# Designing a minibinder against a bacterial sulfurtransferase

Target, a bacterial sulfurtransferase: MMQEQGDKVLFVDVRDPIEIMFTGFTDVVDVNVPFKLANRDKWNPKKPVYAMELNPDFEKGIAAALKKKGLTKDAPIILMCRSGGTRGAPSAQKLWGKGYKRVYVMTDGFEGGKIKKGEKKNWRLKNGWKNAGLPWSYKLNREKMYFPDK

Starting binder: GRHVRIREFADPPDEEYDEDDDDDEEREARFSRPEMTIELIEPEDGSGEPPGYRVKLRDRNGEELTQEAPSTSDEGLLEAMARIIERNRRREQQ

This is the structural model for those sequences.
């Protein structure tokens, strides 16, 4: 009964856990369910960086997280990525039409967007969880992190 | 500035977002209201109190809900986010 008055949501960090390790983590999230994972054996020549590949466990991970929290597909799900663009909307779209009723995206992500011009060009200073001073640290919560062996 | 924005995903137009393209106009075409923001609220000088968080939700009509959360509880911030989303859903159903 007490839990019902809290109006539950599922808050998911969809970044690669290695990315999280080096950029920061917030314990406000319920779980890390990566949408993409870095593949060190492949190169993306357009960026250029190592390839980021779809995590085949993504949808299963979301379903398991809902179940663990006692939620259904009717619950709001908030997806947080790095900057809101490249994994935020696409991860929400992956769930679209599969019975998930209320999907939200943190459109600024954890790190925020890049400055486009001037002395700080390419610095991630445009909004975002960390720049907003919301709670975060470099310490991860193992119980919330993704492990591929499961 | 110093916020995060959380928006409900809508079925987007067919344009793709480029990973290195920070064009806010293209990105926003994939989302609709309501829009939630979270900001840090600094305590008064000398109070000794920790910072707090203010969660706001603004619907498509400009109507705003606010929910406060203490900085001492990560669970409290998550609950405030959940509560404001549900308060807005109930309002929309009227």
């Amino acid at each position: 009964m007490m839990q019902e008055q809290g109006d539950k949501v599922l808050f998911v960090d969809v970044r690669d856990p290695i990315e999280i390790m080096f950029t920061g983590f917030t314990d406000v999230v319920d779980v890390n369910v990566p949408f993409k994972l870095a593949n060190r054996d492949k190169w993306n020549p357009k960026k250029p960086v190592y390839a980021m590949e779809l995590n085949p466990d993504f949808e299963k991970g979301i379903a398991a997280a809902l179940k663990k929290k006692g939620l259904t597909k009717d619950a709001p799900i908030i997806l947080m990525c790095r900057s809101g663009g490249t994994r935020g909307a696409p991860s929400a779209q992956k769930l679209w039409g599969k019975g998930y009723k209320r999907v939200y995206v943190m459109t600024d992500g954890f790190e925020g967007g890049k400055i486009k011009k001037g002395e700080k060009k390419n610095w991630r200073l445009k909004n975002g969880w960390k720049n907003a001073g919301l709670p975060w640290s470099y310490k991860l919560n193992r119980e919330k992190m993704y492990f591929p062996d499961k | 500035g110093r916020h995060v924005r959380i928006r409900e995903f809508a079925d987007p137009p067919d344009e793709e977002y480029d990973e290195d393209d920070d064009d806010d106009e293209e990105r926003e075409a994939r989302f609709s209201r309501p829009e939630m923001t979270i900001e840090l609220i600094e305590p008064e000088d000398g109070s000794g109190e920790p910072p707090g968080y203010r969660v706001k939700l603004r619907d498509r009509n400009g109507e705003e809900l606010t929910q406060e959360a203490p900085s001492t509880s990560d669970e409290g911030l998550l609950e405030a986010m959940a509560r404001i989303i549900e308060r807005n859903r109930r309002r929309e159903q009227q």

All structures here were generated by modelling, and all effects on binding were predicted from them rather than measured.

## The binder's strands and their flanks

The first variant combined Arg2Glu, Asp18Pro, Leu40Asn and Arg83Leu. Binder Arg2, Leu40 and Arg83 had only grazed the target, near its Asn127, Gly133 and Asp7 respectively, and Asp18 had no steady partner. Predicted affinity decreased, so the starting design remained the incumbent. Glu2 and Asn40 gained hydrogen bonds to the target backbone at Asn127 and Gly133, which leaves the loss unexplained.

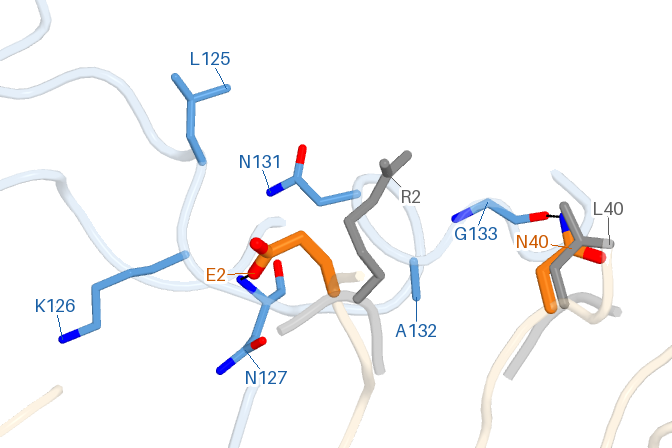
Arg2Glu and Leu40Asn near target Asn127, Asn131 and Gly133, with old side chains gray, new ones orange and target residues blue. In every panel, a dashed line is a polar contact in that particular model; the description keeps to bonds found in a majority of the models.

Next came Phe9Tyr, Asp23Glu, Leu40Arg and Asp74Pro. Binder Phe9 had rested against target Ala89, Ala92, Gln93 and Trp96, Asp74 lay beside target Asp27, and Asp23 and Leu40 made only glancing contacts. The variant ranked higher and became the incumbent, carrying all four edits forward. Tyr9 kept its backbone pairing with target Val103 and now also leaned on that residue, while Arg40 settled against target Gly133. Pro74 removed a negative charge facing the target's Asp27, a plausible benefit, though no edit was tested alone.

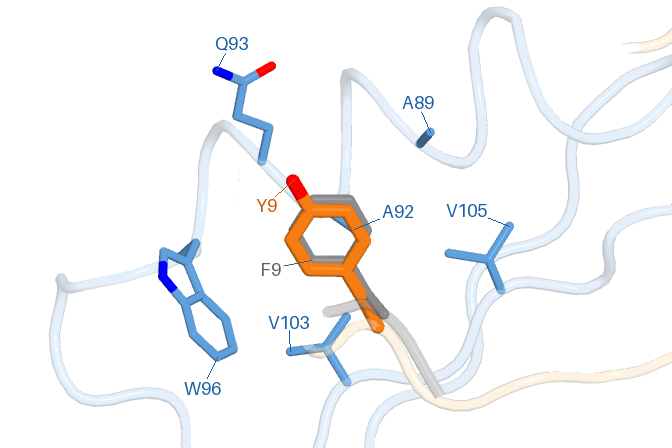
Phe9Tyr among target Ala89, Ala92, Gln93, Trp96 and Val103.

## The helix face and nearby loops

Asp22Gln, Arg40Ile, Pro70Ile and Glu79Ser were tried together. Binder Glu79 had hydrogen-bonded to the backbone of target Glu4, Gln5 and Gly6, Arg40 touched target Gly133, and the other two were peripheral. This combination came out behind in the prediction. Ser79 lost those bonds and Ile40 loosened. A carboxylate can accept hydrogen bonds from backbone amides, and serine was probably too short to substitute.

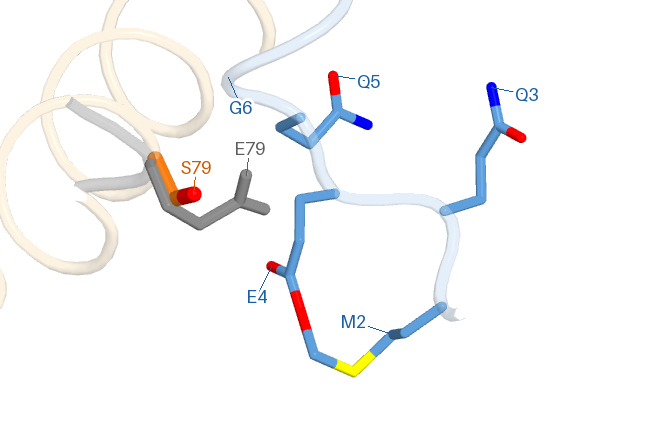
Glu79Ser beside target Glu4, Gln5 and Gly6.

Another variant made His3Tyr, Asp20Glu, Glu79Lys and Met81Phe. In the incumbent, His3 paired with the backbone of target Gly128, Asp20 formed a salt bridge with target Lys46, Glu79 held the N-terminal backbone, and Met81 touched target Phe11. The edits were predicted to diminish binding. The pairing and salt bridge survived, and Phe81 also reached target Ile78. Lys79 bridged to target Glu4 but gave up the backbone bonds, possibly a poor trade.

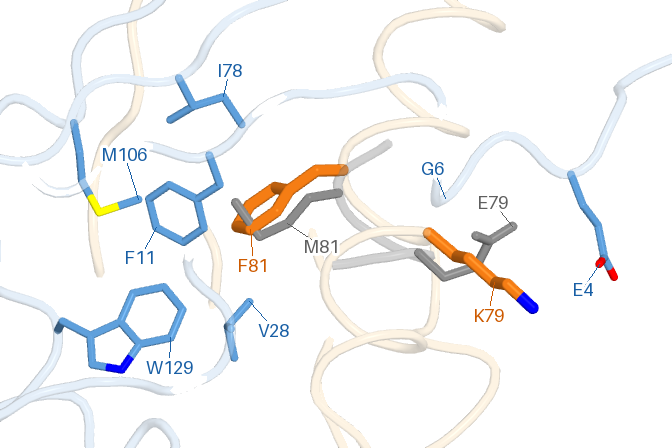
Glu79Lys and Met81Phe with target Glu4, Gly6, Phe11 and Ile78.

Tyr9Glu, Glu19His, Phe31Tyr and Leu78Val followed. Besides Tyr9's site at target Trp96, these involved Phe31's contact with target Ala89, Val105 and Thr107, Leu78's with target Gly6, Val9, Phe11 and Val28, and Glu19's faint one with target Lys36. Predicted affinity fell sharply, and the binder shifted position. Residues 9, 19 and 31 had no steady partners, and Val78 no longer reached target Val9 or Phe11. Replacing a ring with a charge at a largely nonpolar site probably contributed.

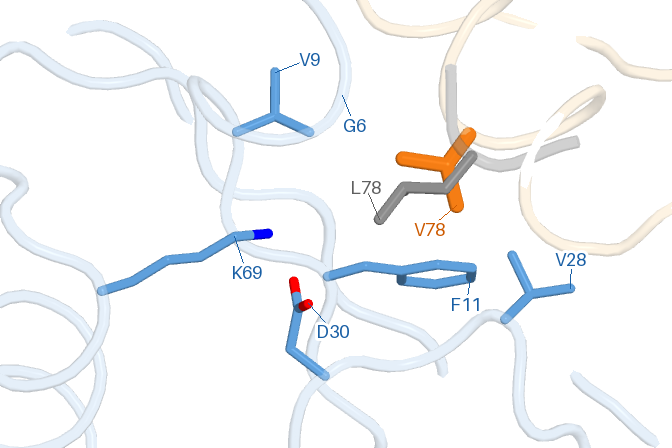
Leu78Val near target Gly6, Val9, Phe11 and Val28.

The next edits were Gly1Gln, Glu23Asp, Glu75Ser and Ile85Thr. Binder Ile85 had nestled against target Pro76, Ile78 and Tyr104, and Glu75 against target Gln3. Glu23 only brushed a basic patch, and Gly1 was free. The variant ranked lower. Residues 1, 23 and 75 made no lasting contact, and Thr85 made only faint ones, suggesting that this site favors a larger nonpolar side chain.

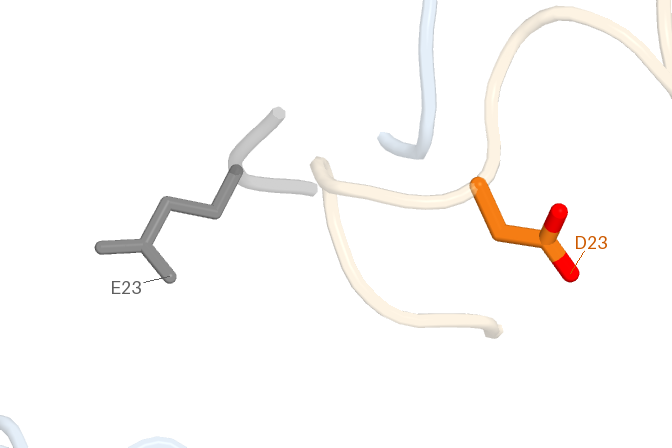
Glu23Asp, with the old binder laid onto the new pose and no target residue close enough to be drawn.

## The paired strand and the nonpolar contacts

Tyr9Phe came with Glu15Asp, Phe31Leu and Glu79Arg. Binder Tyr9, Phe31 and Glu79 had the partners already described, while Glu15 skimmed target Gln93. The prediction put this variant behind the incumbent. Phe9 preserved all of tyrosine's contacts, but Leu31 kept only target Thr107 and Arg79 lost the backbone bonds, so those two edits seemed likelier causes.

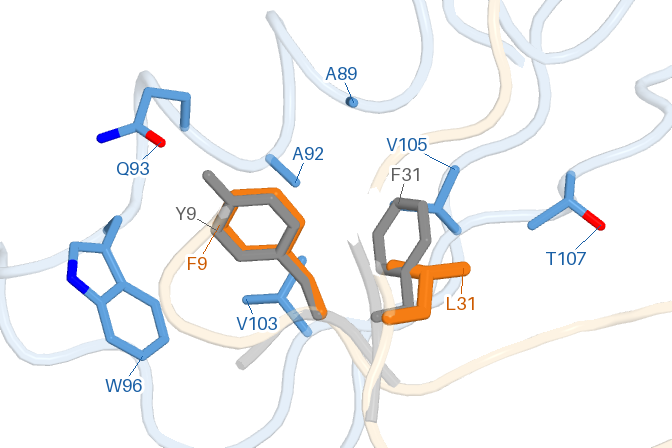
Tyr9Phe and Phe31Leu with target Gln93, Trp96, Val103, Val105 and Thr107.

Arg5Leu, Tyr17Thr, Glu19Phe and Pro74Lys made up another variant. Binder Arg5 had formed a salt bridge with target Asp108, Tyr17 lay on target Pro90, Pro74 met target Asp27 and Val28, and Glu19 was marginal. Predicted affinity decreased. Leu5 kept the backbone pairing with target Thr107 but lost Asp108, and Phe19 replaced residue 17 on Pro90. Lys74 bridged to Asp27 while approaching target Lys144, so repulsion may have offset that attraction.

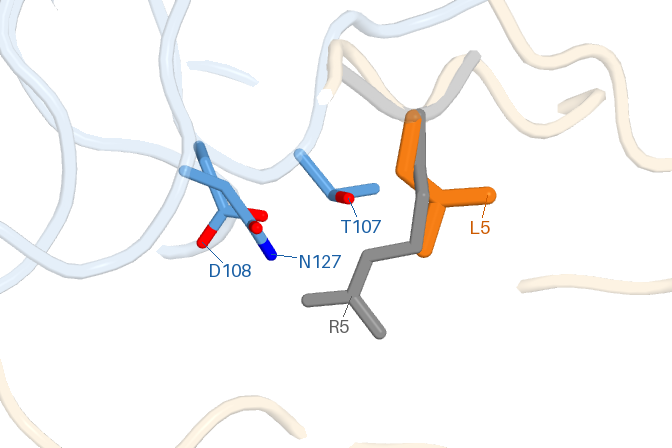
Arg5Leu beside target Thr107 and Asp108.

Arg7Lys, Phe31Tyr, Tyr53His and Leu78Phe were then combined. Binder Arg7 had paired with target Val105 and Tyr53 covered target Leu134 and Pro135, while Phe31 and Leu78 occupied their nonpolar sites. This set also ranked lower. Lys7 and Phe78 retained their predecessors' partners, whereas His53 lost target Leu134 and Tyr31 lost target Ala89. Thinner nonpolar contact may have been the cost.

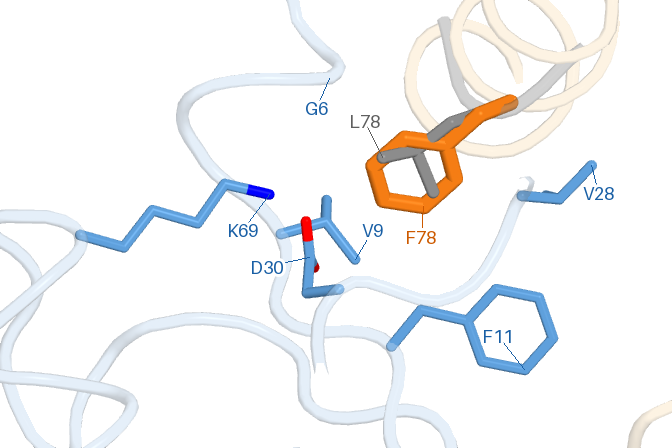
Leu78Phe among target Gly6, Val9, Phe11, Val28 and Asp30.

The following variant carried Arg2Pro, Glu8Arg, Gln67Glu and Gly76Lys. Of the old residues, only Glu8 had a firm partner, target Tyr104. Predicted affinity was essentially unchanged, and the incumbent stayed. Arg8 added contact with target Arg102 and a hydrogen bond to the backbone of target Lys101, and Pro2 met target Asn131 and Ala132. These extra contacts brought no net gain in this combination.

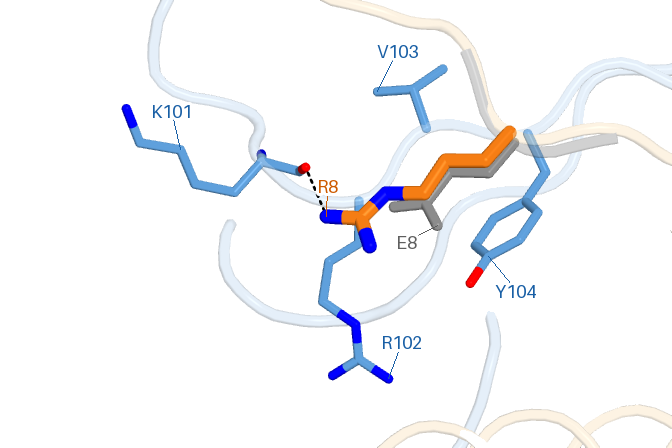
Glu8Arg beside target Lys101, Arg102 and Tyr104.

Glu15Arg, Tyr17Phe, Phe31Met and Leu77Met came next. Binder Leu77 had sat against target Val28, Trp129 and Pro135, Tyr17 against Pro90, and Phe31 against Ala89, Val105 and Thr107, with Glu15 at the fringe. The variant was predicted to diminish binding. Met77 and Phe17 kept the same partners, but Met31 held only Val105. Every replacement of Phe31 had shrunk its contact, suggesting that phenylalanine fitted best, though other edits always came along.

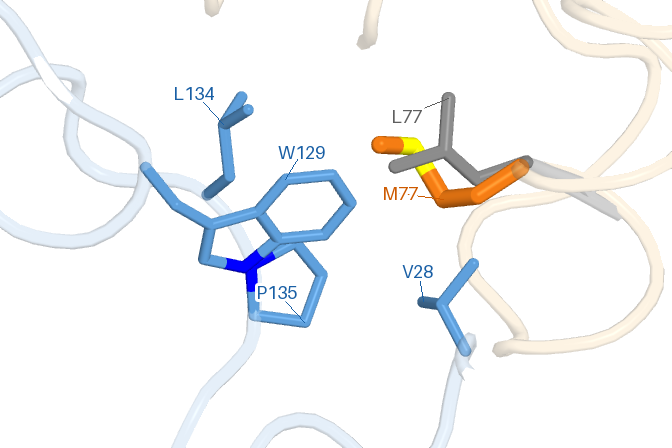
Leu77Met against target Val28, Trp129 and Pro135.

## The helix and the target's N-terminal region

Another set was Pro13Trp, Glu79Tyr, Ala82Ile and Arg89Asp. Binder Pro13 had touched target Gln93, Glu79 and Ala82 lay along the target's N-terminal segment, and Arg89 faced the like charge of target Arg102. It came out far behind in the prediction. Asp89 gained a salt bridge with Arg102, but Tyr79 lost contact, Trp13 loosened, and Ile82 exchanged target Gln5 for Lys8. Added bulk may have displaced the N-terminal segment.

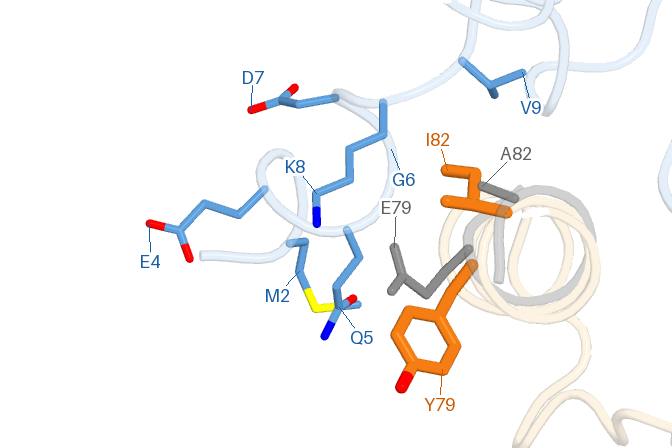
Glu79Tyr and Ala82Ile along target Glu4, Gln5, Gly6, Lys8 and Val9.

Glu79Tyr was also tried with Tyr17Trp, Ile38Trp and Arg83Tyr. Binder Glu79 and Arg83 had both touched target Gln5, Tyr17 touched Pro90, and Ile38 touched Leu134. Predicted affinity dropped steeply. Trp17 gained a hydrogen bond to target Gln93 and Trp38 kept Leu134, but neither new tyrosine engaged the target. Binder Arg5 also lost some contact with target Asp108. The large rings on the helix apparently suited the polar N-terminal segment poorly.

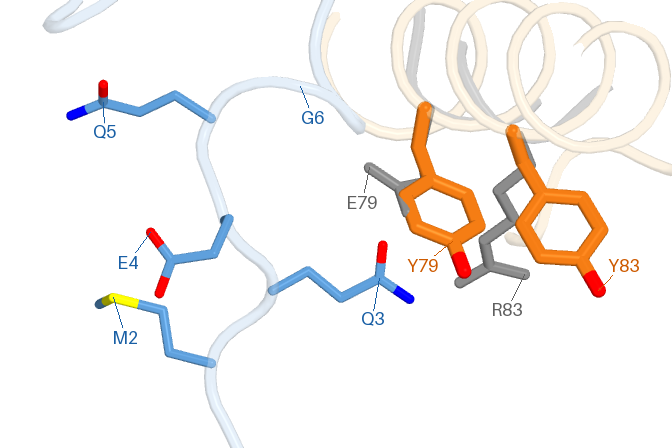
Glu79Tyr and Arg83Tyr near target Gln3, Glu4, Gln5 and Gly6.

Glu8Arg was next joined by Leu78Lys, Ile85Leu and Arg89His. Binder Glu8 and Ile85 had both touched target Tyr104, Leu78 lay against Val9, Phe11 and Val28, and Arg89 faced Arg102. The combination was predicted to boost binding, and all four edits entered the new incumbent.

Binder Lys78 kept leucine's partners while adding a salt bridge to target Asp30 and hydrogen bonds to the backbone of Gly6 and Val9, despite target Lys69 nearby. Its long carbon chain and charged tip could serve both parts of the site, unlike valine or phenylalanine. His89 eased the repulsion with target Arg102, Leu85 kept only Tyr104, and Arg8 repeated its earlier contacts. The credit could not be divided among them.

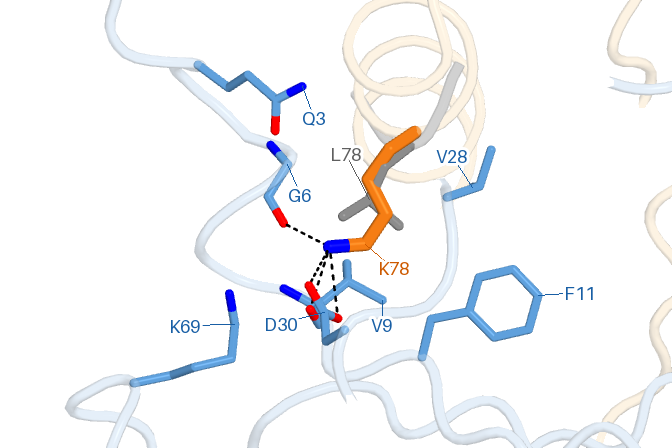
Leu78Lys with target Gly6, Val9, Phe11, Val28, Asp30 and Lys69.

Ile6Val, Ala10Gln, Glu23Asp and Glu79Arg were tested on this incumbent. Binder Ile6 had touched target Ile78, Tyr104 and Met106, and Ala10 grazed Trp96. Glu23 now formed salt bridges with target Lys47, Arg82 and Arg124, and Glu79 still held the N-terminal backbone. The variant ranked about level and was not adopted. Val6 kept the same partners, yet Asp23 and Arg79 lost theirs, so neither glutamate appeared indispensable here. A new salt bridge from binder Lys78 to target Asp7 may have compensated.

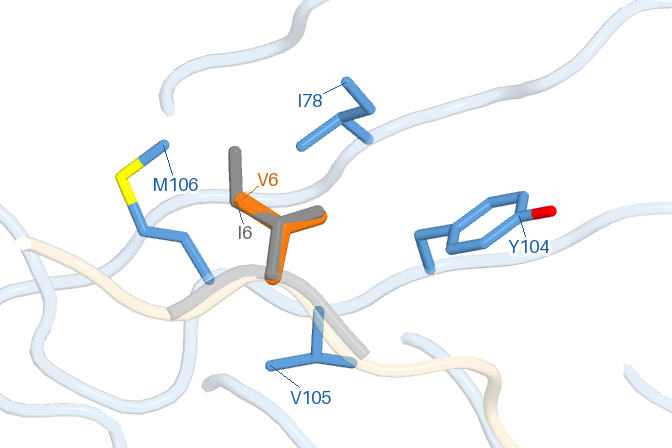
Ile6Val against target Ile78, Tyr104 and Met106.

## The whole interface

The best design ranked higher than the start and had a confidently predicted interface. It carried Glu8Arg, Phe9Tyr, Asp23Glu, Leu40Arg, Asp74Pro, Leu78Lys, Ile85Leu and Arg89His.

Final binder: GRHVRIRRYADPPDEEYDEDDDEDEEREARFSRPEMTIERIEPEDGSGEPPGYRVKLRDRNGEELTQEAPSTSPEGLKEAMARILERNHRREQQ

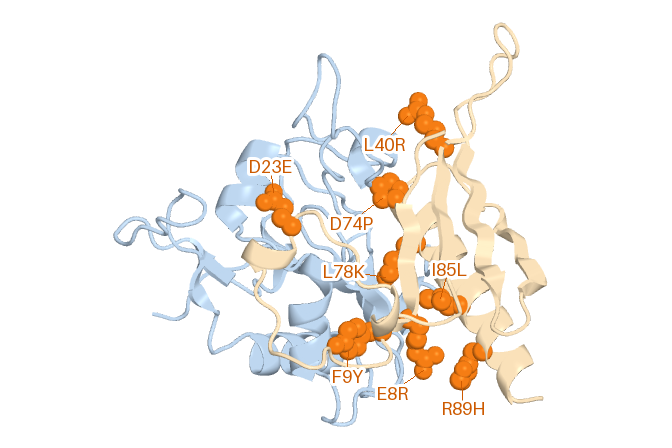
The final complex, with the target pale blue, the binder pale orange and side chains that differ from the start as orange spheres.

The predictions favored a binder strand paired with target Val103, Val105 and Thr107. Along it, they favored nonpolar residues at 4 and 6 against target Met106, arginine at 5 facing Asp108, and an aromatic ring at 9 beside Trp96. Binder Phe31 and Tyr53 supplied further rings against target Val105 and Leu134 respectively.

On the binder's helix, the favored pattern was uncharged Pro74 beside target Asp27, nonpolar side chains at 77, 81 and 85, and Lys78 reaching target Asp30. Glutamate at 79 suited the target's N-terminal backbone, although one variant tolerated arginine. The predictions argued against a charge at 9, replacing Phe31, small side chains at 78 or 85, and bulky rings at 79 and 83. Since edits always came in groups, each of these preferences remains an inference.